# Nanobody design against PqqD

The target was coenzyme PQQ synthesis protein D (PqqD) from Desulfobacterales.

Target sequence: MSNSIIKQEINDELMLYQTGREMVHVLNPTARLIYDLYQQGYNTDQITDSMEQTFDIQCTQDLKNDISECIAQLKENQVIL

Starting nanobody, numbered sequentially along the chain: QVQLVESGGGLVQAGGSLRLSCAASGSTDNIKKTGWYRQAPGKQRELVAAIYRHDILTYADSVKGRFTLSRDNAKNTVYLQMNSLKPEDTAVYYCNVRTEGDYWGQGTQVTVSS

The predicted pose of the binder on its target:
Amino acid sequence: MSNSIIKQEINDELMLYQTGREMVHVLNPTARLIYDLYQQGYNTDQITDSMEQTFDIQCTQDLKNDISECIAQLKENQVIL
Amino acid sequence: QVQLVESGGGLVQAGGSLRLSCAASGSTDNIKKTGWYRQAPGKQRELVAAIYRHDILTYADSVKGRFTLSRDNAKNTVYLQMNSLKPEDTAVYYCNVRTEGDYWGQGTQVTVSS
């Protein structure tokens, strides 16, 4: 079965349809930005910088840890590599 | 240790609604995932809906649009609102919480009559 992912933007959220797994994931704006930048090859530091600029938040080690955990969860769900 | 208390199951006619709740207590500081699985007789347990840390929501395709998962962080409680129920939704529904391992509720029967 194909592992293709169909993406659909609804308001500020991103829906990822995993057709081969019969699952749908809903990513809020912060998880969506992480997903988009990771797919473009950004590392955690670069994603953190983009999050600070986009959402006007302070870069902390807690934010870096949160981003790393989000990436790990997206990998576990097989929506990124 | 995490303890889970499930409620809200029962018998309902097709087209009806039920709301399941799952309250977590104990060592709840490092919850990575809270969700609902279901198992019909003779079938494997399957994921219905889950909410992960950082508000990633996952639904089985067969329930998306009919079921809604929500969370009350202050009470460590997750709710599954089940609308437009169908006979094929009949199953035992299990609450699941993941930390370093998985914790499971005892299960609550949902029966949808045609």
């Amino acid at each position: 079965m194909s592992n293709s992912i169909i993406k659909q933007e609804i308001n500020d959220e991103l829906m990822l349809y995993q057709t081969g797994r019969e699952m749908v994931h809903v990513l809020n704006p912060t998880a969506r930005l992480i997903y988009d930048l990771y797919q473009q090859g950004y590392n955690t530091d670069q994603i953190t910088d983009s999050m600070e600029q986009t959402f006007d938040i302070q870069c902390t080690q807690d934010l870096k840890n949160d981003i790393s955990e989000c990436i790990a969860q997206l990998k576990e769900n097989q929506v990124i590599l | 240790q995490v303890q889970l208390v499930e409620s809200g199951g029962g018998l309902v006619q097709a087209g009806g609604s039920l709301r399941l709740s799952c309250a977590a207590s104990g060592s709840t500081d490092n919850i990575k995932k809270t969700g609902w699985y279901r198992q019909a007789p003779g079938k494997q347990r399957e994921l219905v809906a889950a909410i992960y840390r950082h508000d990633i929501l996952t639904y089985a395709d067969s329930v998306k649009g009919r079921f809604t998962l929500s969370r009350d962080n202050a009470k460590n409680t997750v709710y599954l609102q089940m609308n437009s129920l169908k006979p094929e939704d009949t199953a035992v529904y299990y609450c699941n919480v993941r930390t370093e391992g998985d914790y499971w509720g005892q299960g609550t029967q949902v029966t949808v009559s045609s």

Nothing was measured here: all structures and outcomes are computed predictions.

## CDR3 and the target helix

The first mutant, R98->Y, replaced a CDR3 arginine that formed a salt bridge with target E76. The change was predicted to be neutral and was not kept. Y98 found no steady partner, which suggests that this bridge contributed little.

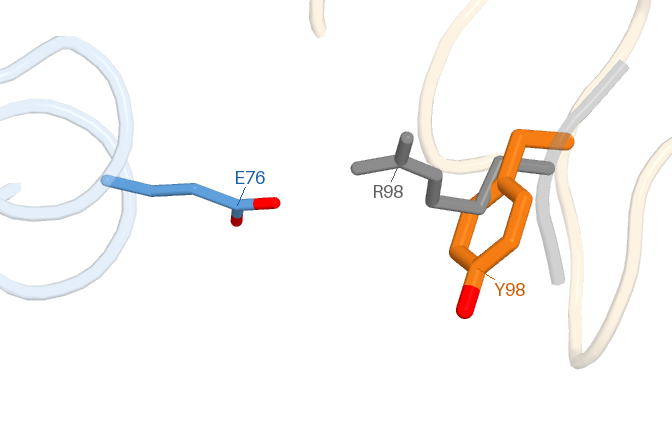
R98->Y beside target E76, with the old side chain in gray, the new one in orange and target residues in blue. The close-ups each come from a single predicted structure, whose polar contacts are dashed; the text follows the consensus of the predictions, so the two can differ.

## CDR2 between helix and strand

Y52->R/D55->E altered two CDR2 residues of the starting design: Y52 lay against Q73 on a target helix, and D55 grazed target V26 and N28. Predicted affinity was lower. R52 kept the Q73 contact and paired with target E76, and E55 rested on N28, but binder H54 lost its packing against target E69. The new salt bridge evidently did not offset the costs.

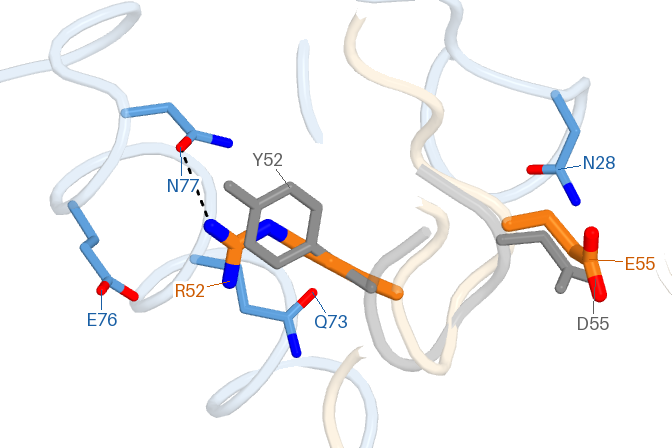
Y52->R/D55->E with target N28, Q73, E76 and N77.

Y52->R was then made alone, again replacing the ring that met target Q73. It was predicted to diminish binding. R52 still touched Q73 and hydrogen-bonded to target N77, while binder T58 gained contact with target M23. These contacts do not explain the loss, but the arginine alone was enough to cause one.

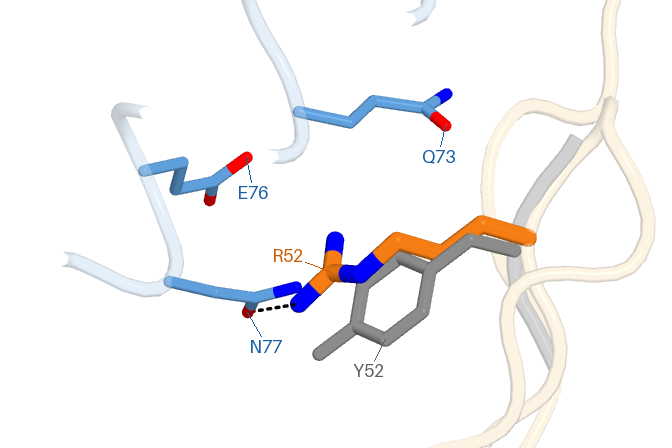
Y52->R with target Q73, E76 and N77.

In D55->N/L57->F, the aspartate near target N28 changed along with a leucine whose backbone hydrogen-bonded to V26 on a target strand. The pair was predicted to be harmless, without any gain, and was left behind. N55 settled against N28, and F57 preserved the backbone bond, which needs no particular side chain.

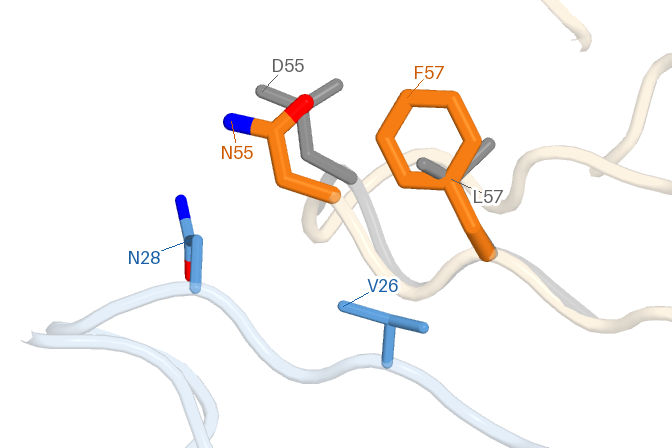
D55->N/L57->F with target V26 and N28.

I56->L/L57->G changed the isoleucine that contacted target L74 and removed the side chain of the residue paired with target V26. This mutant was inferior by the score. L56 reached target L27, Q73 and L74, G57 kept the backbone bond, and binder Y52 and D61 gained contacts with target N77 and V24, respectively. Glycine may have loosened the strand, or leucine may have fitted less well despite its wider reach.

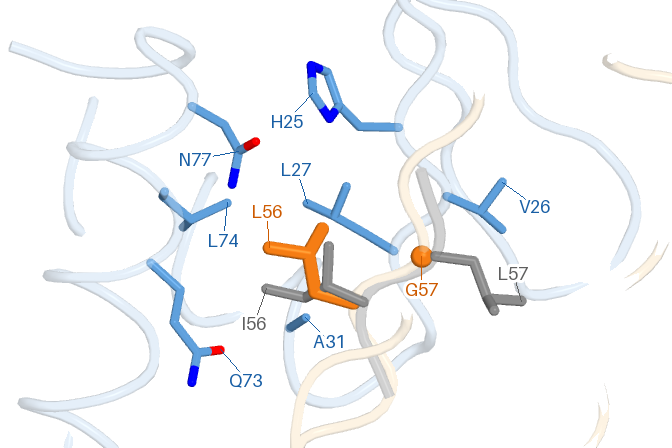
I56->L/L57->G with target H25, V26, L27, A31, Q73, L74 and N77.

L57->F by itself tested the same backbone partner of target V26. Predicted affinity was essentially unchanged, so the starting design remained the best so far. The hydrogen bond persisted and the ring added no contact, consistent with a position that works through its main chain.

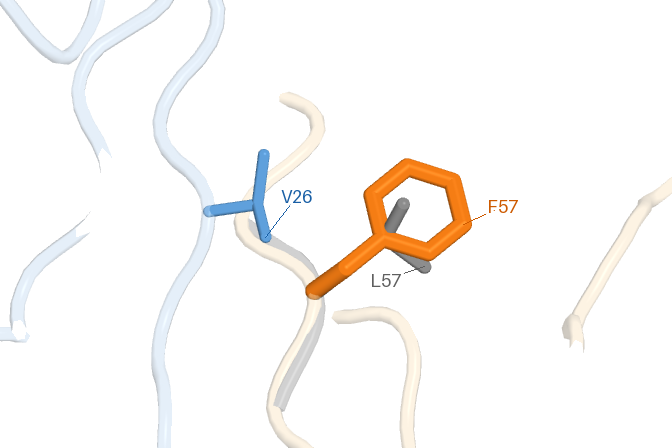
L57->F with target V26.

## The CDR2 turn and nearby CDR1 residues

H54->G removed a histidine that hydrogen-bonded to the backbone of target D66 and leaned on D66, E69 and C70. The change was predicted to boost binding, and this became the best design so far. The backbones of G54 and D55 now bonded to the target's loop residue N28, and binder Y52 bonded to target N77, although binder R53 lost its salt bridge with target E69. Glycine's small size and conformational freedom probably let the turn settle closer to the loop.

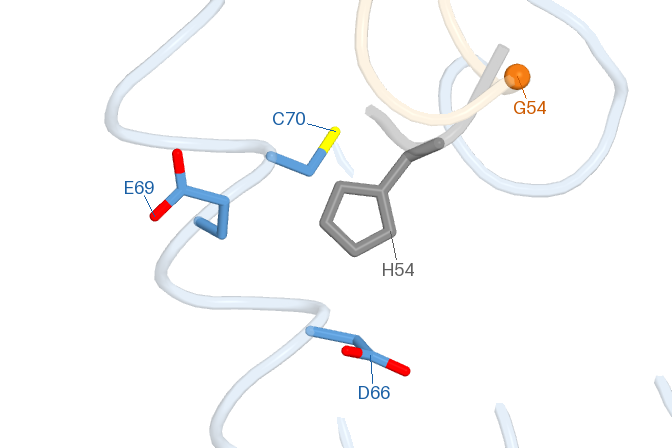
H54->G with target D66, E69 and C70.

With G54 in place, Y52->R was revisited, the tyrosine now touching target Q73 and hydrogen-bonding to N77. It was predicted to be deleterious. R52 formed a salt bridge with target E69 and a hydrogen bond to Q73, but no longer reached N77. A long, flexible, charged side chain may cost more to order and desolvate here than its polar contacts repay.

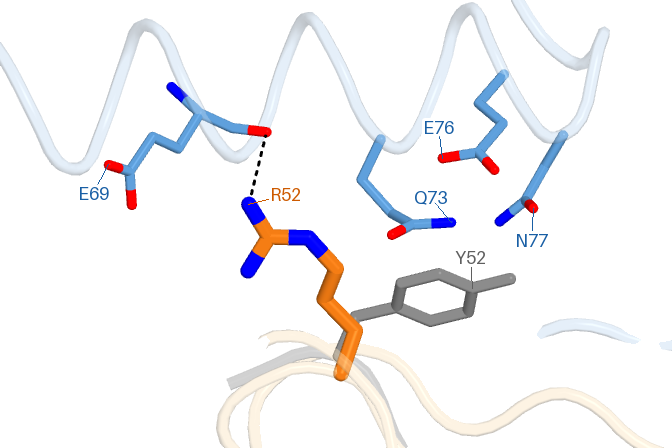
Y52->R with target E69, Q73, E76 and N77.

K33->G/Y52->Q/G54->D replaced a CDR1 lysine that brushed target E76, the tyrosine on Q73 and N77, and the glycine bonded to N28. Together they were predicted to be harmful. G33 made no lasting contact, Q52 retained only Q73, and D54 kept the backbone bond to N28. An aspartate near the acidic target helix may have been unfavorable, but the three effects could not be separated.

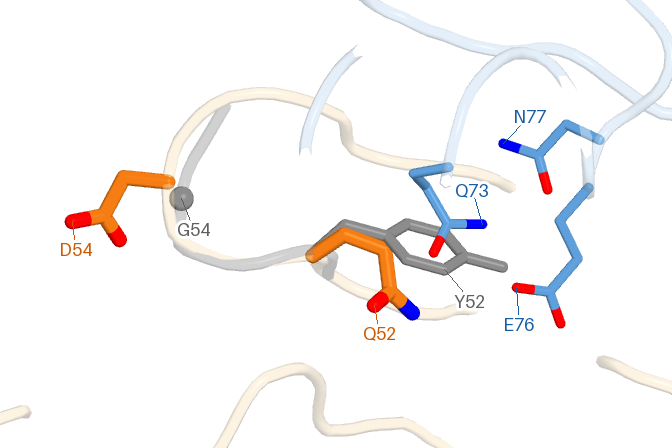
Y52->Q and G54->D with target Q73, E76 and N77.

T34->S/D55->G combined a change at a threonine with no steady target contact and one at the aspartate that held target N28 through both backbone and side chain. Predicted affinity was higher, and both changes were carried forward. S34 stayed clear of the target, and G55 kept just the backbone bond. In this design binder K33 paired with target E76, and binder R53 with target D66. A second glycine may have eased the turn, though an indirect effect of S34 could not be excluded.

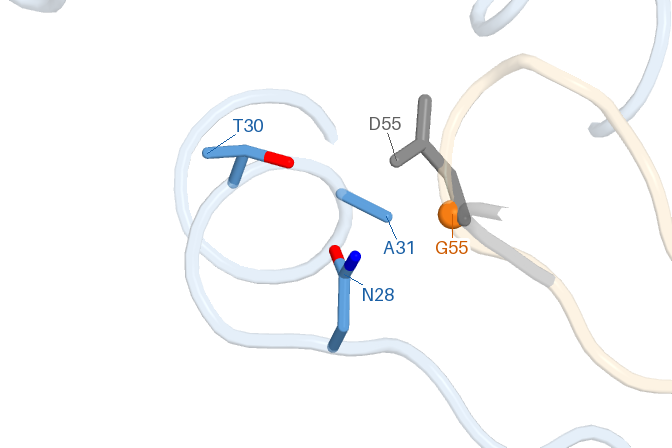
D55->G with target N28, T30 and A31.

G54->I put a branched side chain where glycine now only skimmed target N28, T30, A31, C70 and Q73. The mutant was inferior by the score to the best design so far. I54 pressed against target I34, D66 and C70, while the bridge from binder K33 to target E76 disappeared. The added bulk probably shifted the binder along or away from the helix.

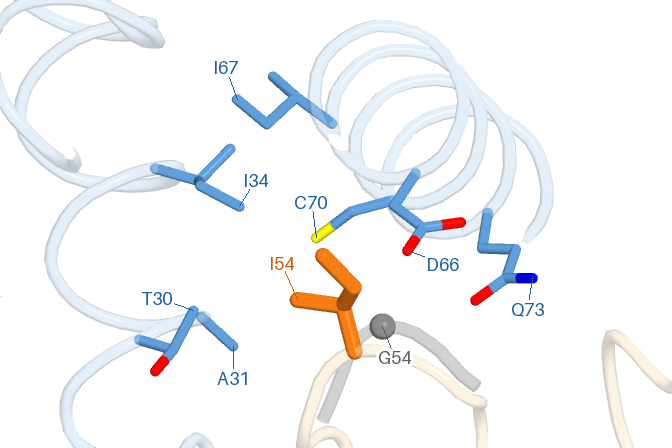
G54->I with target T30, A31, I34, D66, I67, C70 and Q73.

R53->K/G55->I changed the arginine paired with target D66 and the glycine bonded to target N28. This was predicted to diminish binding. K53 bridged to both D66 and E69, and I55 kept the backbone bond while contacting target N28, A31 and C70. Binder I56 also reached A31, but the K33 bridge was lost again. Crowding in the turn is a plausible cause, although neither change was tested alone.

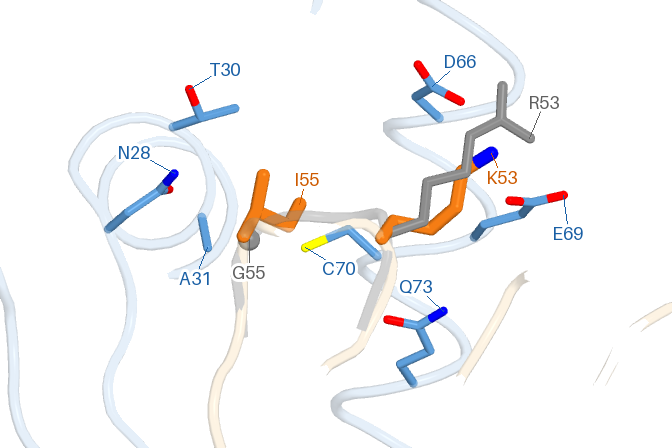
R53->K/G55->I with target N28, T30, A31, D66, E69, C70 and Q73.

## The CDR2 strand and adjoining turn

I56->L/T58->I replaced the isoleucine seated on target L27, Q73 and L74 and the threonine hydrogen-bonded to target H25. Predicted affinity was far lower. L56 lost Q73, and I58 lay against target M23, H25 and N77 with no hydroxyl to make the bond. Binder R53 gained a bridge to target E69 and binder Y59 touched target V26, but CDR1 lost the contacts of K32 with target E69 and Q73 and of K33 with E76. The missing hydrogen bond and the altered hydrophobic fit could each have contributed.

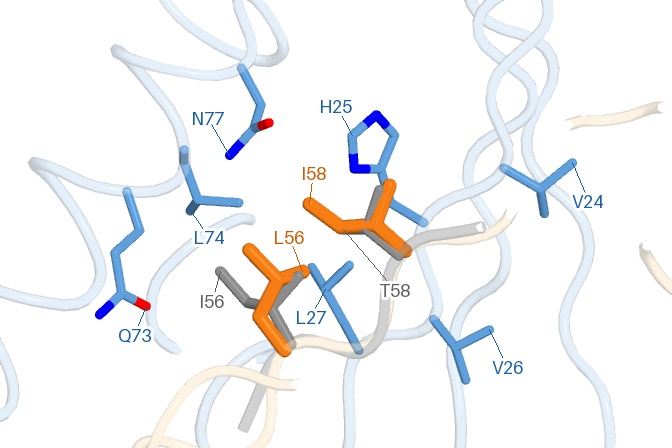
I56->L/T58->I with target V24, H25, V26, L27, Q73, L74 and N77.

G54->A/G55->M/T58->N changed both glycines beside target N28 and the threonine bonded to target H25. The combination was predicted to be deleterious. A54 and M55 made backbone bonds to N28, M55 spread over target N28, T30, A31 and C70, and N58 preserved the H25 bond. Binder K33 once more parted from target E76, so filling the turn seems the likelier cause.

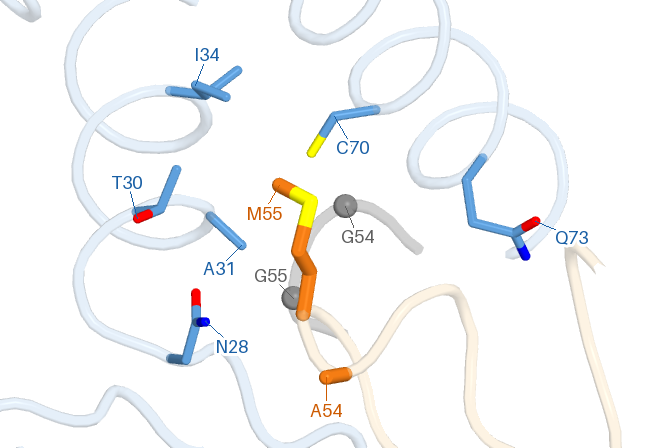
G54->A and G55->M with target N28, T30, A31, I34, C70 and Q73.

Y52->A removed the ring that rested on target Q73 and the hydroxyl bonded to N77. It was predicted to be neutral, and tyrosine was retained. A52 still touched Q73, binder I56 gained target C70, and binder K32 lost its backbone bond to Q73. The ring and its hydrogen bond thus appeared dispensable, suggesting that arginine's earlier penalty came from what it introduced.

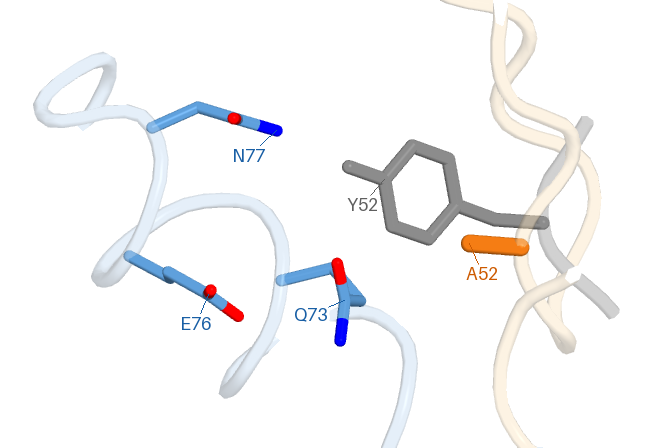
Y52->A with target Q73, E76 and N77.

Y52->R/G54->R placed arginines at the tyrosine contacting target Q73 and N77 and at the glycine lying between the target's loop and helix. The mutant was predicted to be strongly harmful. R52 paired with target E76, R54 with D66, and binder R53 with E69, while R53 also made a backbone bond to Q73. Binder K32 and K33 lost their hold on the helix. Three consecutive arginines matched the target's charges but probably displaced CDR1.

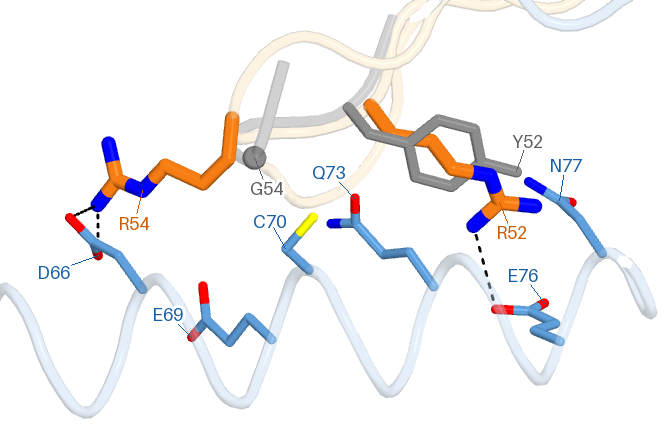
Y52->R/G54->R with target D66, E69, C70, Q73, E76 and N77.

G54->L tried another hydrophobic side chain at the glycine lightly touching target N28, C70 and their neighbors. Predicted affinity was lower. L54 contacted target D66 and C70, and the bridge from binder K33 to target E76 broke. The similar result with isoleucine points to size rather than branching as the problem.

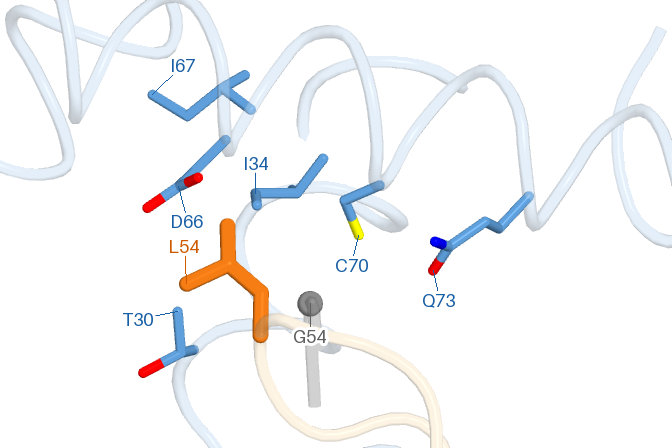
G54->L with target T30, I34, D66, I67, C70 and Q73.

N30->D/R53->K/T58->S changed a CDR1 asparagine with no steady target contact, the arginine paired with target D66, and the threonine bonded to target H25. This mutant was superior by the score, and all three changes were kept. D30 made no steady contact, K53 only grazed target D66 and Q73, and S58 maintained the H25 bond and packing. Binder I56 lost target L27. The contacts do not account for the gain, and no single change can be credited.

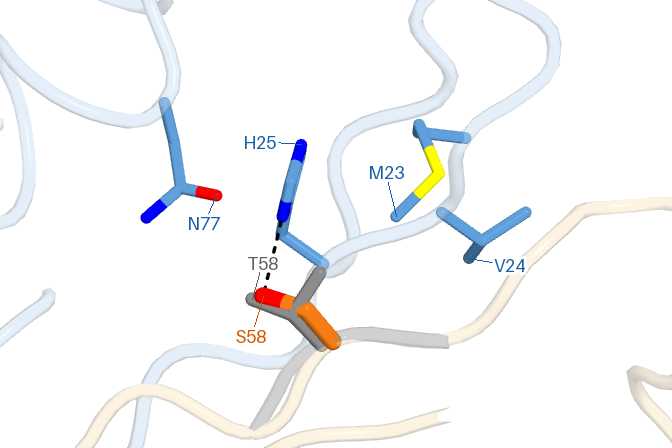
T58->S with target M23, V24, H25 and N77.

## What the target wants from a binder

The best design overall carried N30->D/T34->S/R53->K/H54->G/D55->G/T58->S. Its predicted affinity was far higher than the starting design's, and its interface was modelled with confidence.

Final sequence: QVQLVESGGGLVQAGGSLRLSCAASGSTDDIKKSGWYRQAPGKQRELVAAIYKGGILSYADSVKGRFTLSRDNAKNTVYLQMNSLKPEDTAVYYCNVRTEGDYWGQGTQVTVSS

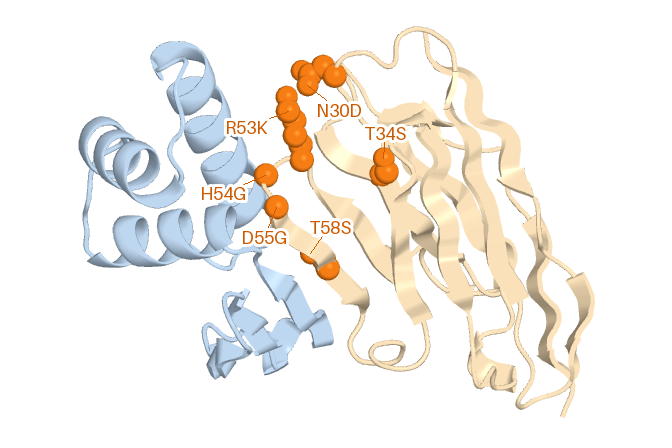
The final complex, with the target in pale blue, the binder in pale orange and side chains that differ from the start as orange spheres.

The predictions favored a binder that paired with the target's exposed strand: the backbones of binder L57, Y59 and D61 bonded to target V26, V24 and E22, with binder L47 against target M23. Position 57 accepted leucine or phenylalanine. Position 58 did best with a small hydroxyl side chain bonded to target H25. Isoleucine at 56, against target Q73 and L74, was the safer choice, though leucine was only tried alongside other changes.

The clearest preference was for glycine at binder position 54, where histidine, isoleucine and leucine were all inferior by the score. Glycine at 55, bonded to target N28, was also favored, with less direct evidence. On the target helix, binder K32 bonded to Q73 through its backbone and K33 paired with E76. Loss of that K33 bridge repeatedly accompanied lower predicted affinity, whereas binder R98's bridge to E76 was expendable in the starting design. Position 52 tolerated tyrosine or alanine.

The predictions argued against arginine at 52, bulk in the 54–55 turn, and extra salt bridges or packing gained at the expense of the CDR1 contacts.